Designing a minibinder against an FMN reductase-like protein

The starting design was a 65-residue, three-helix minibinder that laid its first two helices across a largely hydrophobic patch of its target, an NADPH-dependent FMN reductase-like domain-containing protein from a Caldilineaceae bacterium. No binder here was made or tested; all structures and binding effects were computed.

Target: MAYLVISCSLKPESRSRILAKDFQNSLEDLNKKTVWLDLAKRDLPMCDGDSVYSLPVVTEMGKLVKDADGILIAGPVYNYDLNAVAKNFVELTGSAWQNQVVAFLLAAGGDGSFMSPMSFANSLMLDFRCIVIPRFVYATSKSFSSNGDVSLEIKERIDELAATLVKVSRALKS

Starting design: GASVYVFYEVFREFMEEVPDEASEEDLRMGLEMFMQQIRWLLEDDPELADEIIEMAEEVFEEVRS

A model of the two together, with the target as the first chain:
Amino acid sequence: MAYLVISCSLKPESRSRILAKDFQNSLEDLNKKTVWLDLAKRDLPMCDGDSVYSLPVVTEMGKLVKDADGILIAGPVYNYDLNAVAKNFVELTGSAWQNQVVAFLLAAGGDGSFMSPMSFANSLMLDFRCIVIPRFVYATSKSFSSNGDVSLEIKERIDELAATLVKVSRALKS
Amino acid sequence: GASVYVFYEVFREFMEEVPDEASEEDLRMGLEMFMQQIRWLLEDDPELADEIIEMAEEVFEEVRS
Repeated sequence: MAYLVISCSLKPESRSRILAKDFQNSLEDLNKKTVWLDLAKRDLPMCDGDSVYSLPVVTEMGKLVKDADGILIAGPVYNYDLNAVAKNFVELTGSAWQNQVVAFLLAAGGDGSFMSPMSFANSLMLDFRCIVIPRFVYATSKSFSSNGDVSLEIKERIDELAATLVKVSRALKS
Repeated sequence: GASVYVFYEVFREFMEEVPDEASEEDLRMGLEMFMQQIRWLLEDDPELADEIIEMAEEVFEEVRS
């Protein structure tokens, strides 16, 4: 089994994808197996509530979610929430999220609310009883150098979040 | 059992290490989320759930006082 790292951004150059890669590296430094899932690189349909559920690619995505030891969702903050493709991914994969342990990594254009993913997290909690790590990593343009490198402060928070996801997932999943 | 105390400790550390951008409303939303998760995790042991929730409420009130 492995930790699933989901990059939700559709942008070719994405700050949240950089954070997700750093998070993946942190898990690997803890000797954890990871699965990288870039939603920009997958040809997933919009959920129709019907025939798309039987598509092999959708079934494959559901298996990645169901089999994960823990899940990191990384994405941009759009309208005080994640982006639409993140929501669509959950719609496609549905009950595979049951009882999963979830952490969030967020990138935004400027200073904003640390709790911007609460609507998304609340849906996961209510629909699937997900356990959401109460500490979110939230980065802005100030968190990156001109060449795209992440600040030491944010990297330390990413390292801490990775360790926390591992600790909580192991403790709660017996 | 002991495994839920790991999750409680993560919550306690979060509350004691208030993020730069967190408001009191954000912290209360975090507390409410934690309490619901504990009730689900310990649905077969409501006395322990109540104890952990009381501990979490005490941490929140101490941080806010």

On the binder's first helix, F7, V10 and F14 covered a surface that included target I131, P134 and F114, and E17 formed a salt bridge with target R135. On the second, M33, Q37 and W40 gathered around target M125, with Q37 hydrogen bonding to the backbone of target V132. Throughout, residues numbered up to 65 are the binder's, and higher numbers are the target's. Each candidate was built on the best design so far, the working design, and compared with it.

The first candidate was V6L, and its predicted binding was stronger than that of the starting design. On the first helix, valine had touched target K167 and A171, while leucine kept only K167. The binder shifted, bringing F7 and F11 against target P134, so the benefit may have come from the new seating. V6L was carried forward.

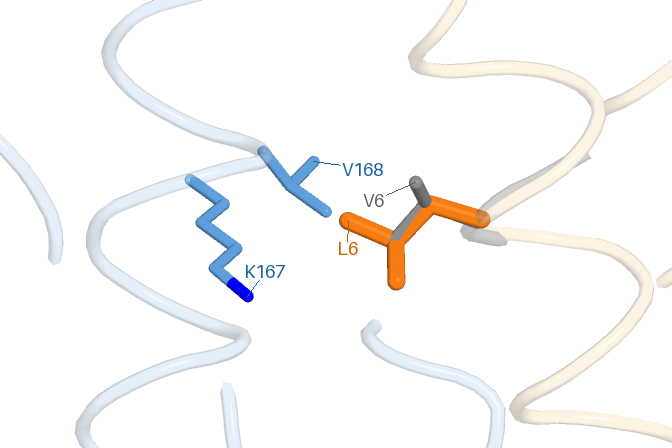
V6L near K167 and V168, with the old side chain in gray, the new one in orange and target residues in blue. Each close-up shows one of several predicted models, with close polar atoms joined by dashes; the description keeps to bonds found in a majority of the models.

Modelled with the target, D26I seemed a far weaker binder. The aspartate, on the second helix, had hydrogen bonded to target Y80 and rested against M115. Isoleucine cannot make that bond, which may be why the variant could not be placed reliably. D26 stayed.

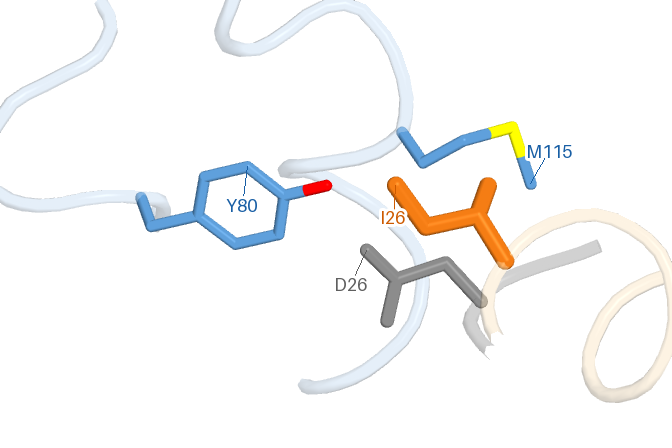
D26I laid onto the earlier pose, beside target Y80 and M115.

The thing to know about G30L/Q37Y is that it greatly weakened the predicted interaction. G30 had only grazed target M118, whereas Q37 had lain against M125 and I131 and bonded to the V132 backbone. No trustworthy pose emerged, and the pair was dropped. Losing that bond was a plausible cause, though the mutations were not separated.

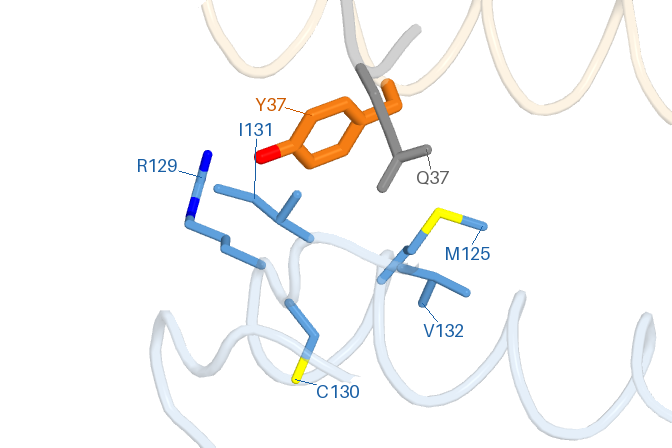
Q37Y among target M125, R129, I131 and V132.

Next came V10M/F14H/E17I/V18S, whose computed binding was far weaker than the working design's. These first-helix mutations altered two hydrophobic contacts with target P134 and removed the salt bridge to R135. With no dependable pose, the damage could not be assigned to any one of them.

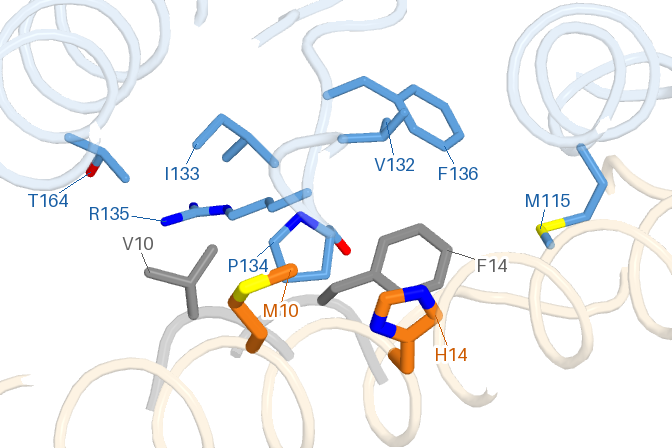
F14H and V10M laid onto the earlier pose, around target P134, R135 and T164.

F7H/L27A also appeared much weaker in the modelled complex, and its placement was uncertain. F7 had covered target I131 and P134, and L27 had touched M115. A more polar ring and a shorter side chain probably covered those greasy surfaces less well. Neither was kept.

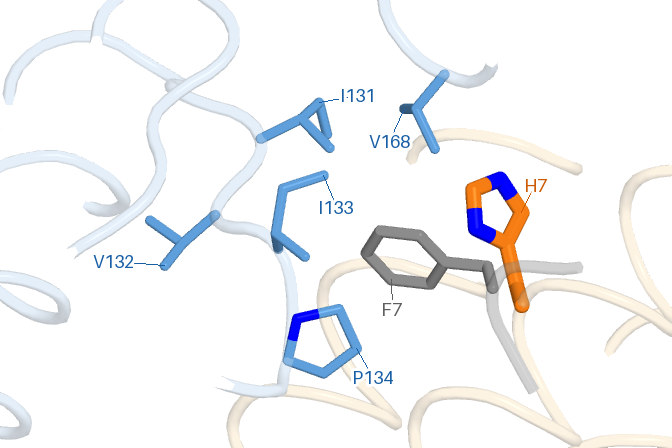
F7H laid onto the earlier pose, near target I131, P134 and V168.

F14S/P19A/M29Q/W40M was predicted to strengthen the interaction. Serine gave up the broad packing of F14 but hydrogen bonded to the backbone of target P134. A19 lost proline's contact with F114, Q29 reached M115 as well as M118, and M40 kept R129 while releasing M125. The new bond may have offset the lost packing, but the gain belonged to the whole set, which entered the working design.

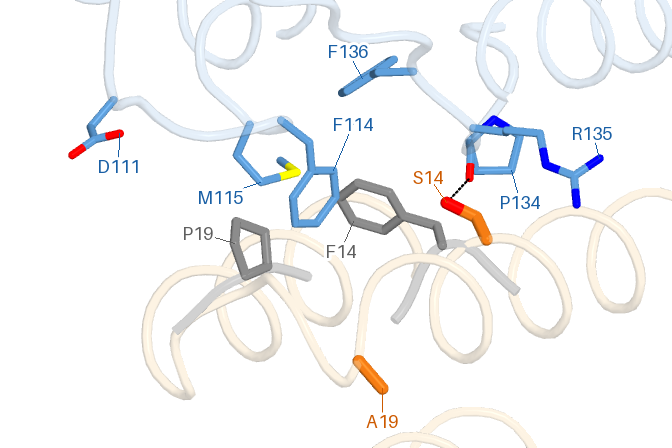
F14S and P19A with target F114, P134 and R135.

For E17Y/Q37D, expected binding fell far below that of the working design, and no convincing pose was found. E17 had been pairing with both target R135 and R157, and Q37 still held the V132 backbone. Tyrosine lacks the charge, and aspartate lacks glutamine's reach and hydrogen-bond donor, so either loss could have mattered.

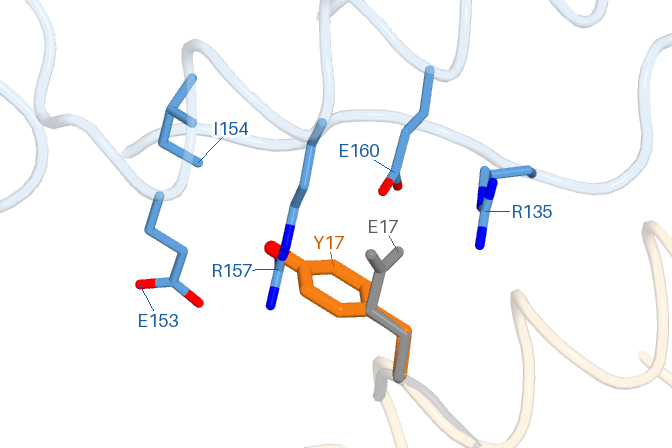
E17Y laid onto the earlier pose, near target R135, R157 and E160.

In its modelled complex, D20G/D26E seemed no different as a binder. Position 20 made no lasting target contact either way. D26 by now hydrogen bonded to target S113, and glutamate kept that bond while moving its packing from F114 to S113 and M115. The pair was not adopted.

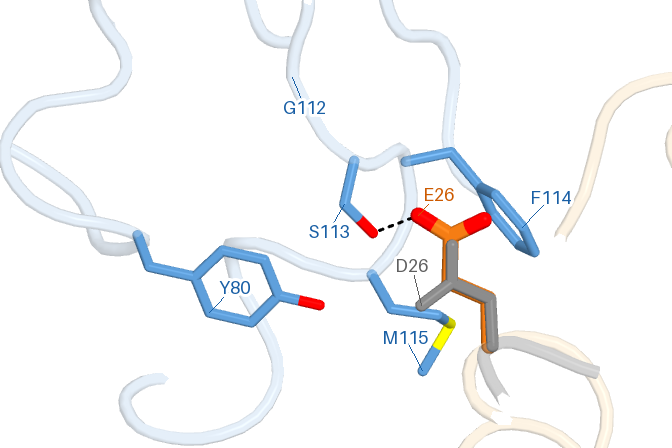
D26E beside target S113, F114 and M115.

G30L/Q36R strengthened the computed interaction and was carried forward. Where glycine had scarcely reached the target, leucine met F114, M115 and P134. Further along the second helix, arginine preserved the hydrogen bond to target N122 and added packing against L126. Either could have helped. Since L30 was acceptable here, Q37Y became the likelier culprit in G30L/Q37Y, although the surrounding design had changed.

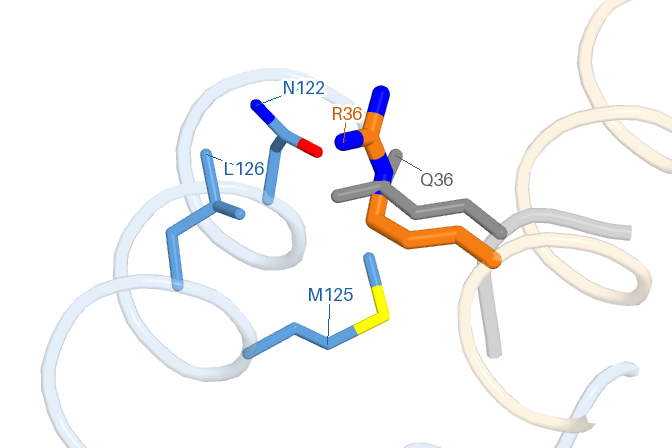
Q36R with target N122, M125 and L126.

The candidate S3G/V18I/M33F/M35A had predicted binding on par with the working design and was set aside. G3 largely withdrew from target A171 and L172, I18 stayed on F114, and position 35 remained outside the interface. F33 exchanged P134 and F136 for A121 and N122, so gains and losses may have balanced.

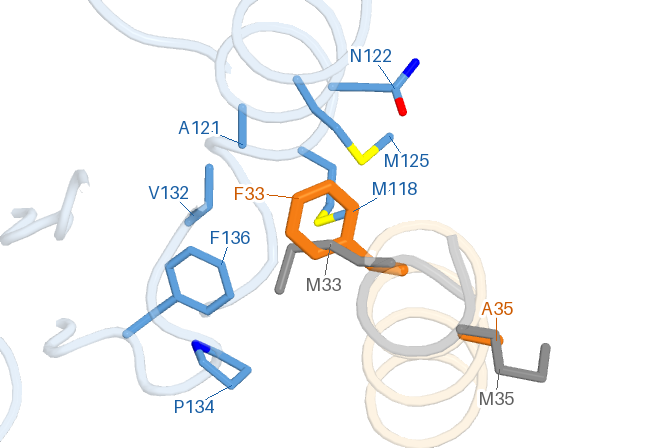
M33F and M35A, with target A121, N122, M125 and P134.

Modelled on the target, S3G/D26E seemed a stronger binder, and it became the working design. G3 again loosened its contact with target A171 and L172, while E26 kept the S113 hydrogen bond and lay against S113 and F114. Both mutations had appeared in candidates that made no difference, and the contacts did not explain why this pairing helped.

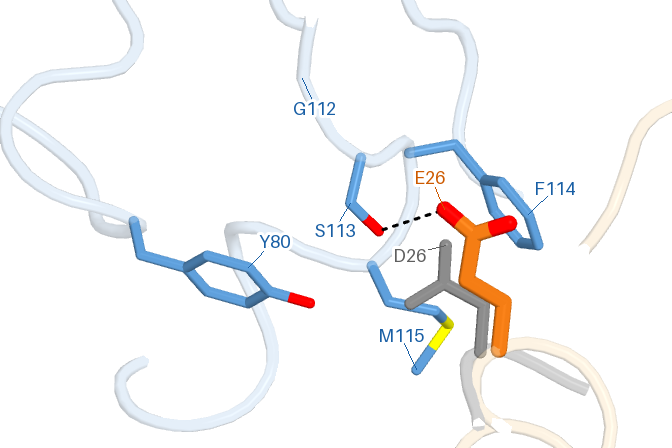
D26E against the target loop containing S113, F114 and M115.

M33L left the predicted interaction essentially alone. Leucine retained target M125 and F136 and traded V132 and P134 for M118. This hydrophobic site apparently accepted more than one shape, and methionine stayed.

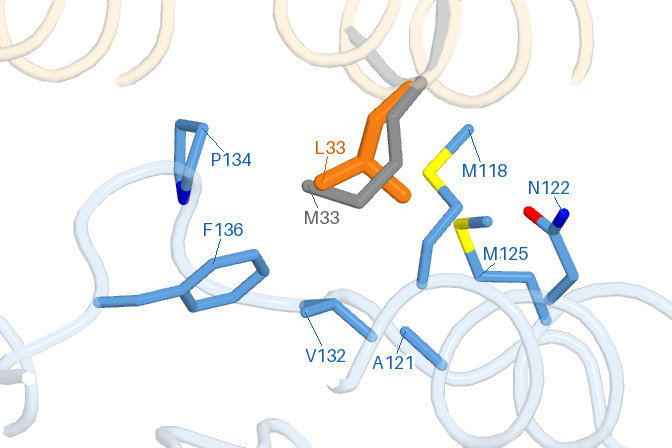
M33L among target M118, M125, V132 and F136.

With E13D/M33L, computed binding was again level with the working design. L33 held target M125 and F136, while the shorter aspartate lost the salt bridge from E13 to target R135. That bridge looked dispensable, perhaps because E17 also paired with R135. Neither mutation was retained.

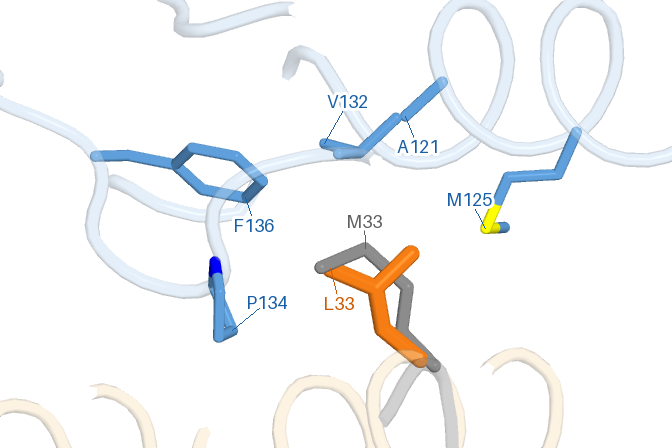
M33L near target M125, P134 and F136.

V4I/V10Y looked a far weaker binder when modelled. Position 4 only brushed target L172 before and after. V10 had fitted against P134 and T164, but tyrosine kept only T164, and the bridge from E13 to R135 disappeared. The ring was probably too large for this spot, though it was not tried alone.

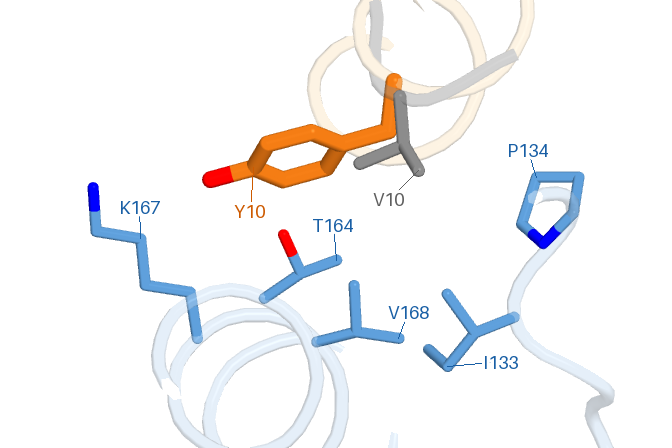
V10Y with target P134, T164 and V168.

E13D/S14G/M33L/E54R made no real difference to the predicted interaction and was passed over. D13 lost the bridge to target R135, G14 lost the bond to the P134 backbone, L33 stayed on M125 and F136, and R54, on the third helix, made no steady contact. Serine's hydrogen bond thus seemed less important than it had first appeared.

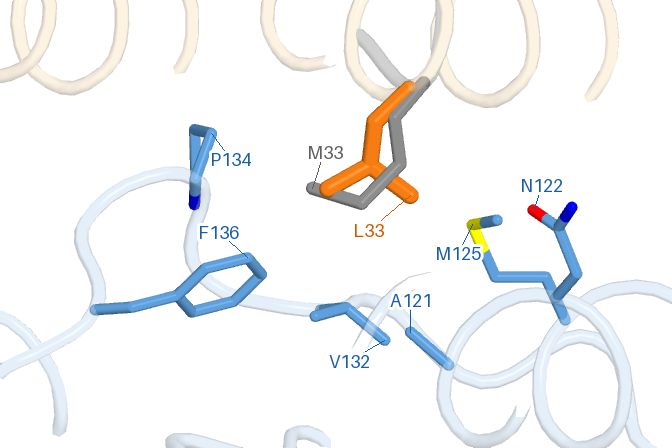
M33L beside target M125, V132 and F136.

The predicted binding of E26K/M40F was far weaker than the working design's. Lysine lost the hydrogen bond to target S113 and touched only M115, and nearby Q29 came away from M115 and M118. F40 added M125 to its contact with R129. Reversing the charge at position 26 was a reasonable suspect, but F40 could not be cleared.

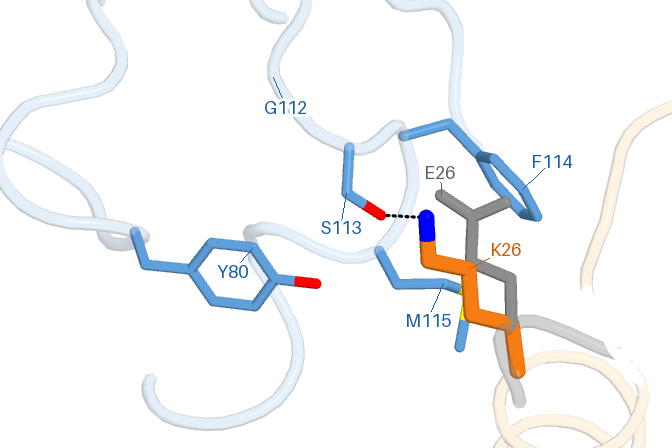
E26K near target S113, F114 and M115.

E26M, modelled on its own, seemed a weaker binder. Methionine lay against target G112, F114 and M115 but made no bond to S113. Together with the isoleucine and lysine results, this suggested that packing here could not replace an acidic hydrogen-bond acceptor. E26 remained.

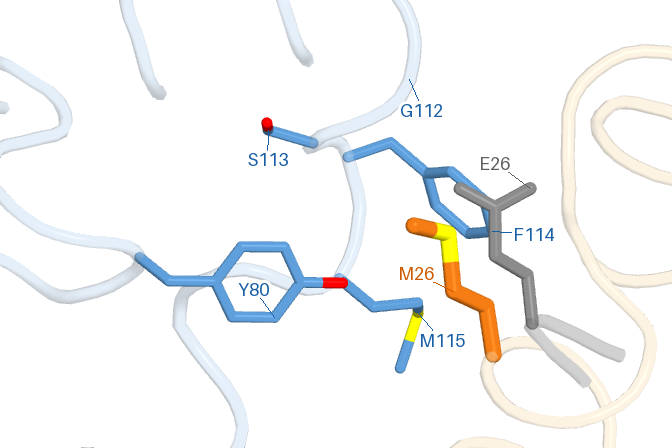
E26M alongside target G112, F114 and M115.

L30F left the expected binding about where it was. The ring added target F114 and F136 to leucine's contacts with M115 and P134, but S14 lost its backbone bond, and E26 and Q29 lost some packing. The extra bulk may have cost as much as it gained, and leucine stayed.

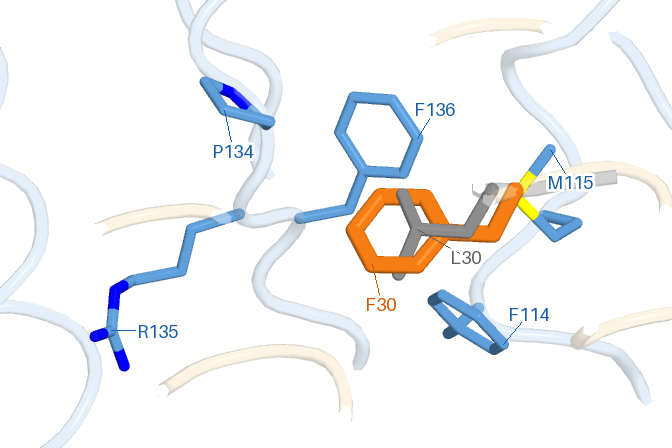
L30F among target F114, M115, P134 and F136.

For L30V/M33Y, computed binding was far weaker than the working design's. Valine no longer reached target P134. Tyrosine also left P134, along with F136, although it hydrogen bonded to the A121 backbone. Phenylalanine had made a similar move without evident harm, so the cost may have come from burying a hydroxyl, shortening residue 30, or uncovering P134 at both positions.

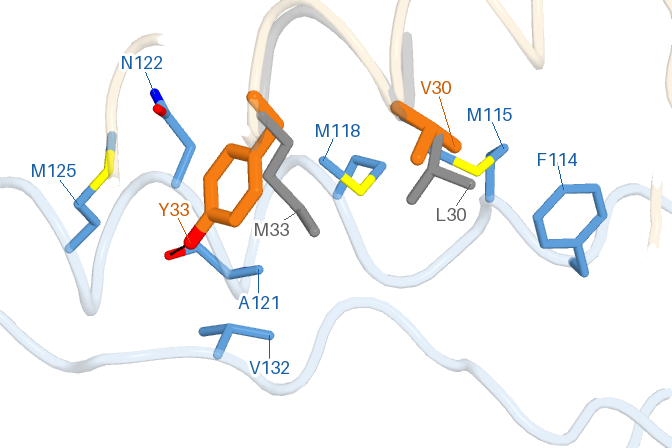
M33Y and L30V with target F114, M115, A121 and M125.

The best design overall was therefore the one reached with S3G/D26E, carrying S3G/V6L/F14S/P19A/D26E/M29Q/G30L/Q36R/W40M in all. Its predicted binding was far better than the starting design's, and its interface was modelled with confidence.

Final design: GAGVYLFYEVFRESMEEVADEASEEELRQLLEMFMRQIRMLLEDDPELADEIIEMAEEVFEEVRS

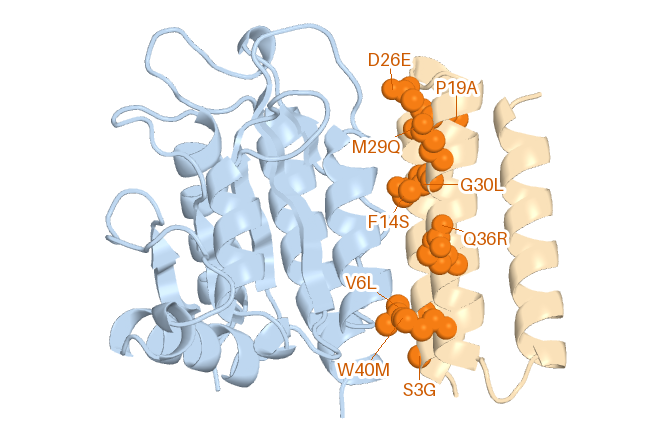
The final complex, with the target in pale blue, the binder in pale orange and side chains that differ from the start as orange spheres.

For this target, the predictions favored a hydrophobic center over I131, P134 and M125, supplied by binder F7, a compact V10, leucine or phenylalanine at position 30, and methionine or leucine at 33. Leucine was preferred to valine at position 6. Around that center they favored well-placed polar groups: an acidic residue at 26 for target S113, glutamate at 17 for R135 and R157, and glutamine at 37 for the V132 backbone. Small residues served at position 14 and arginine suited 36, while the salt bridge from E13 appeared optional.

The predictions argued against hydrophobic or positive side chains at position 26, histidine at 7, tyrosine at 10, valine at 30 together with tyrosine at 33, and giving up E17 or Q37. Most of those warnings came from combined mutations. The most direct came from position 26, where two separate hydrophobic substitutions favored keeping a side chain able to hydrogen bond to the target.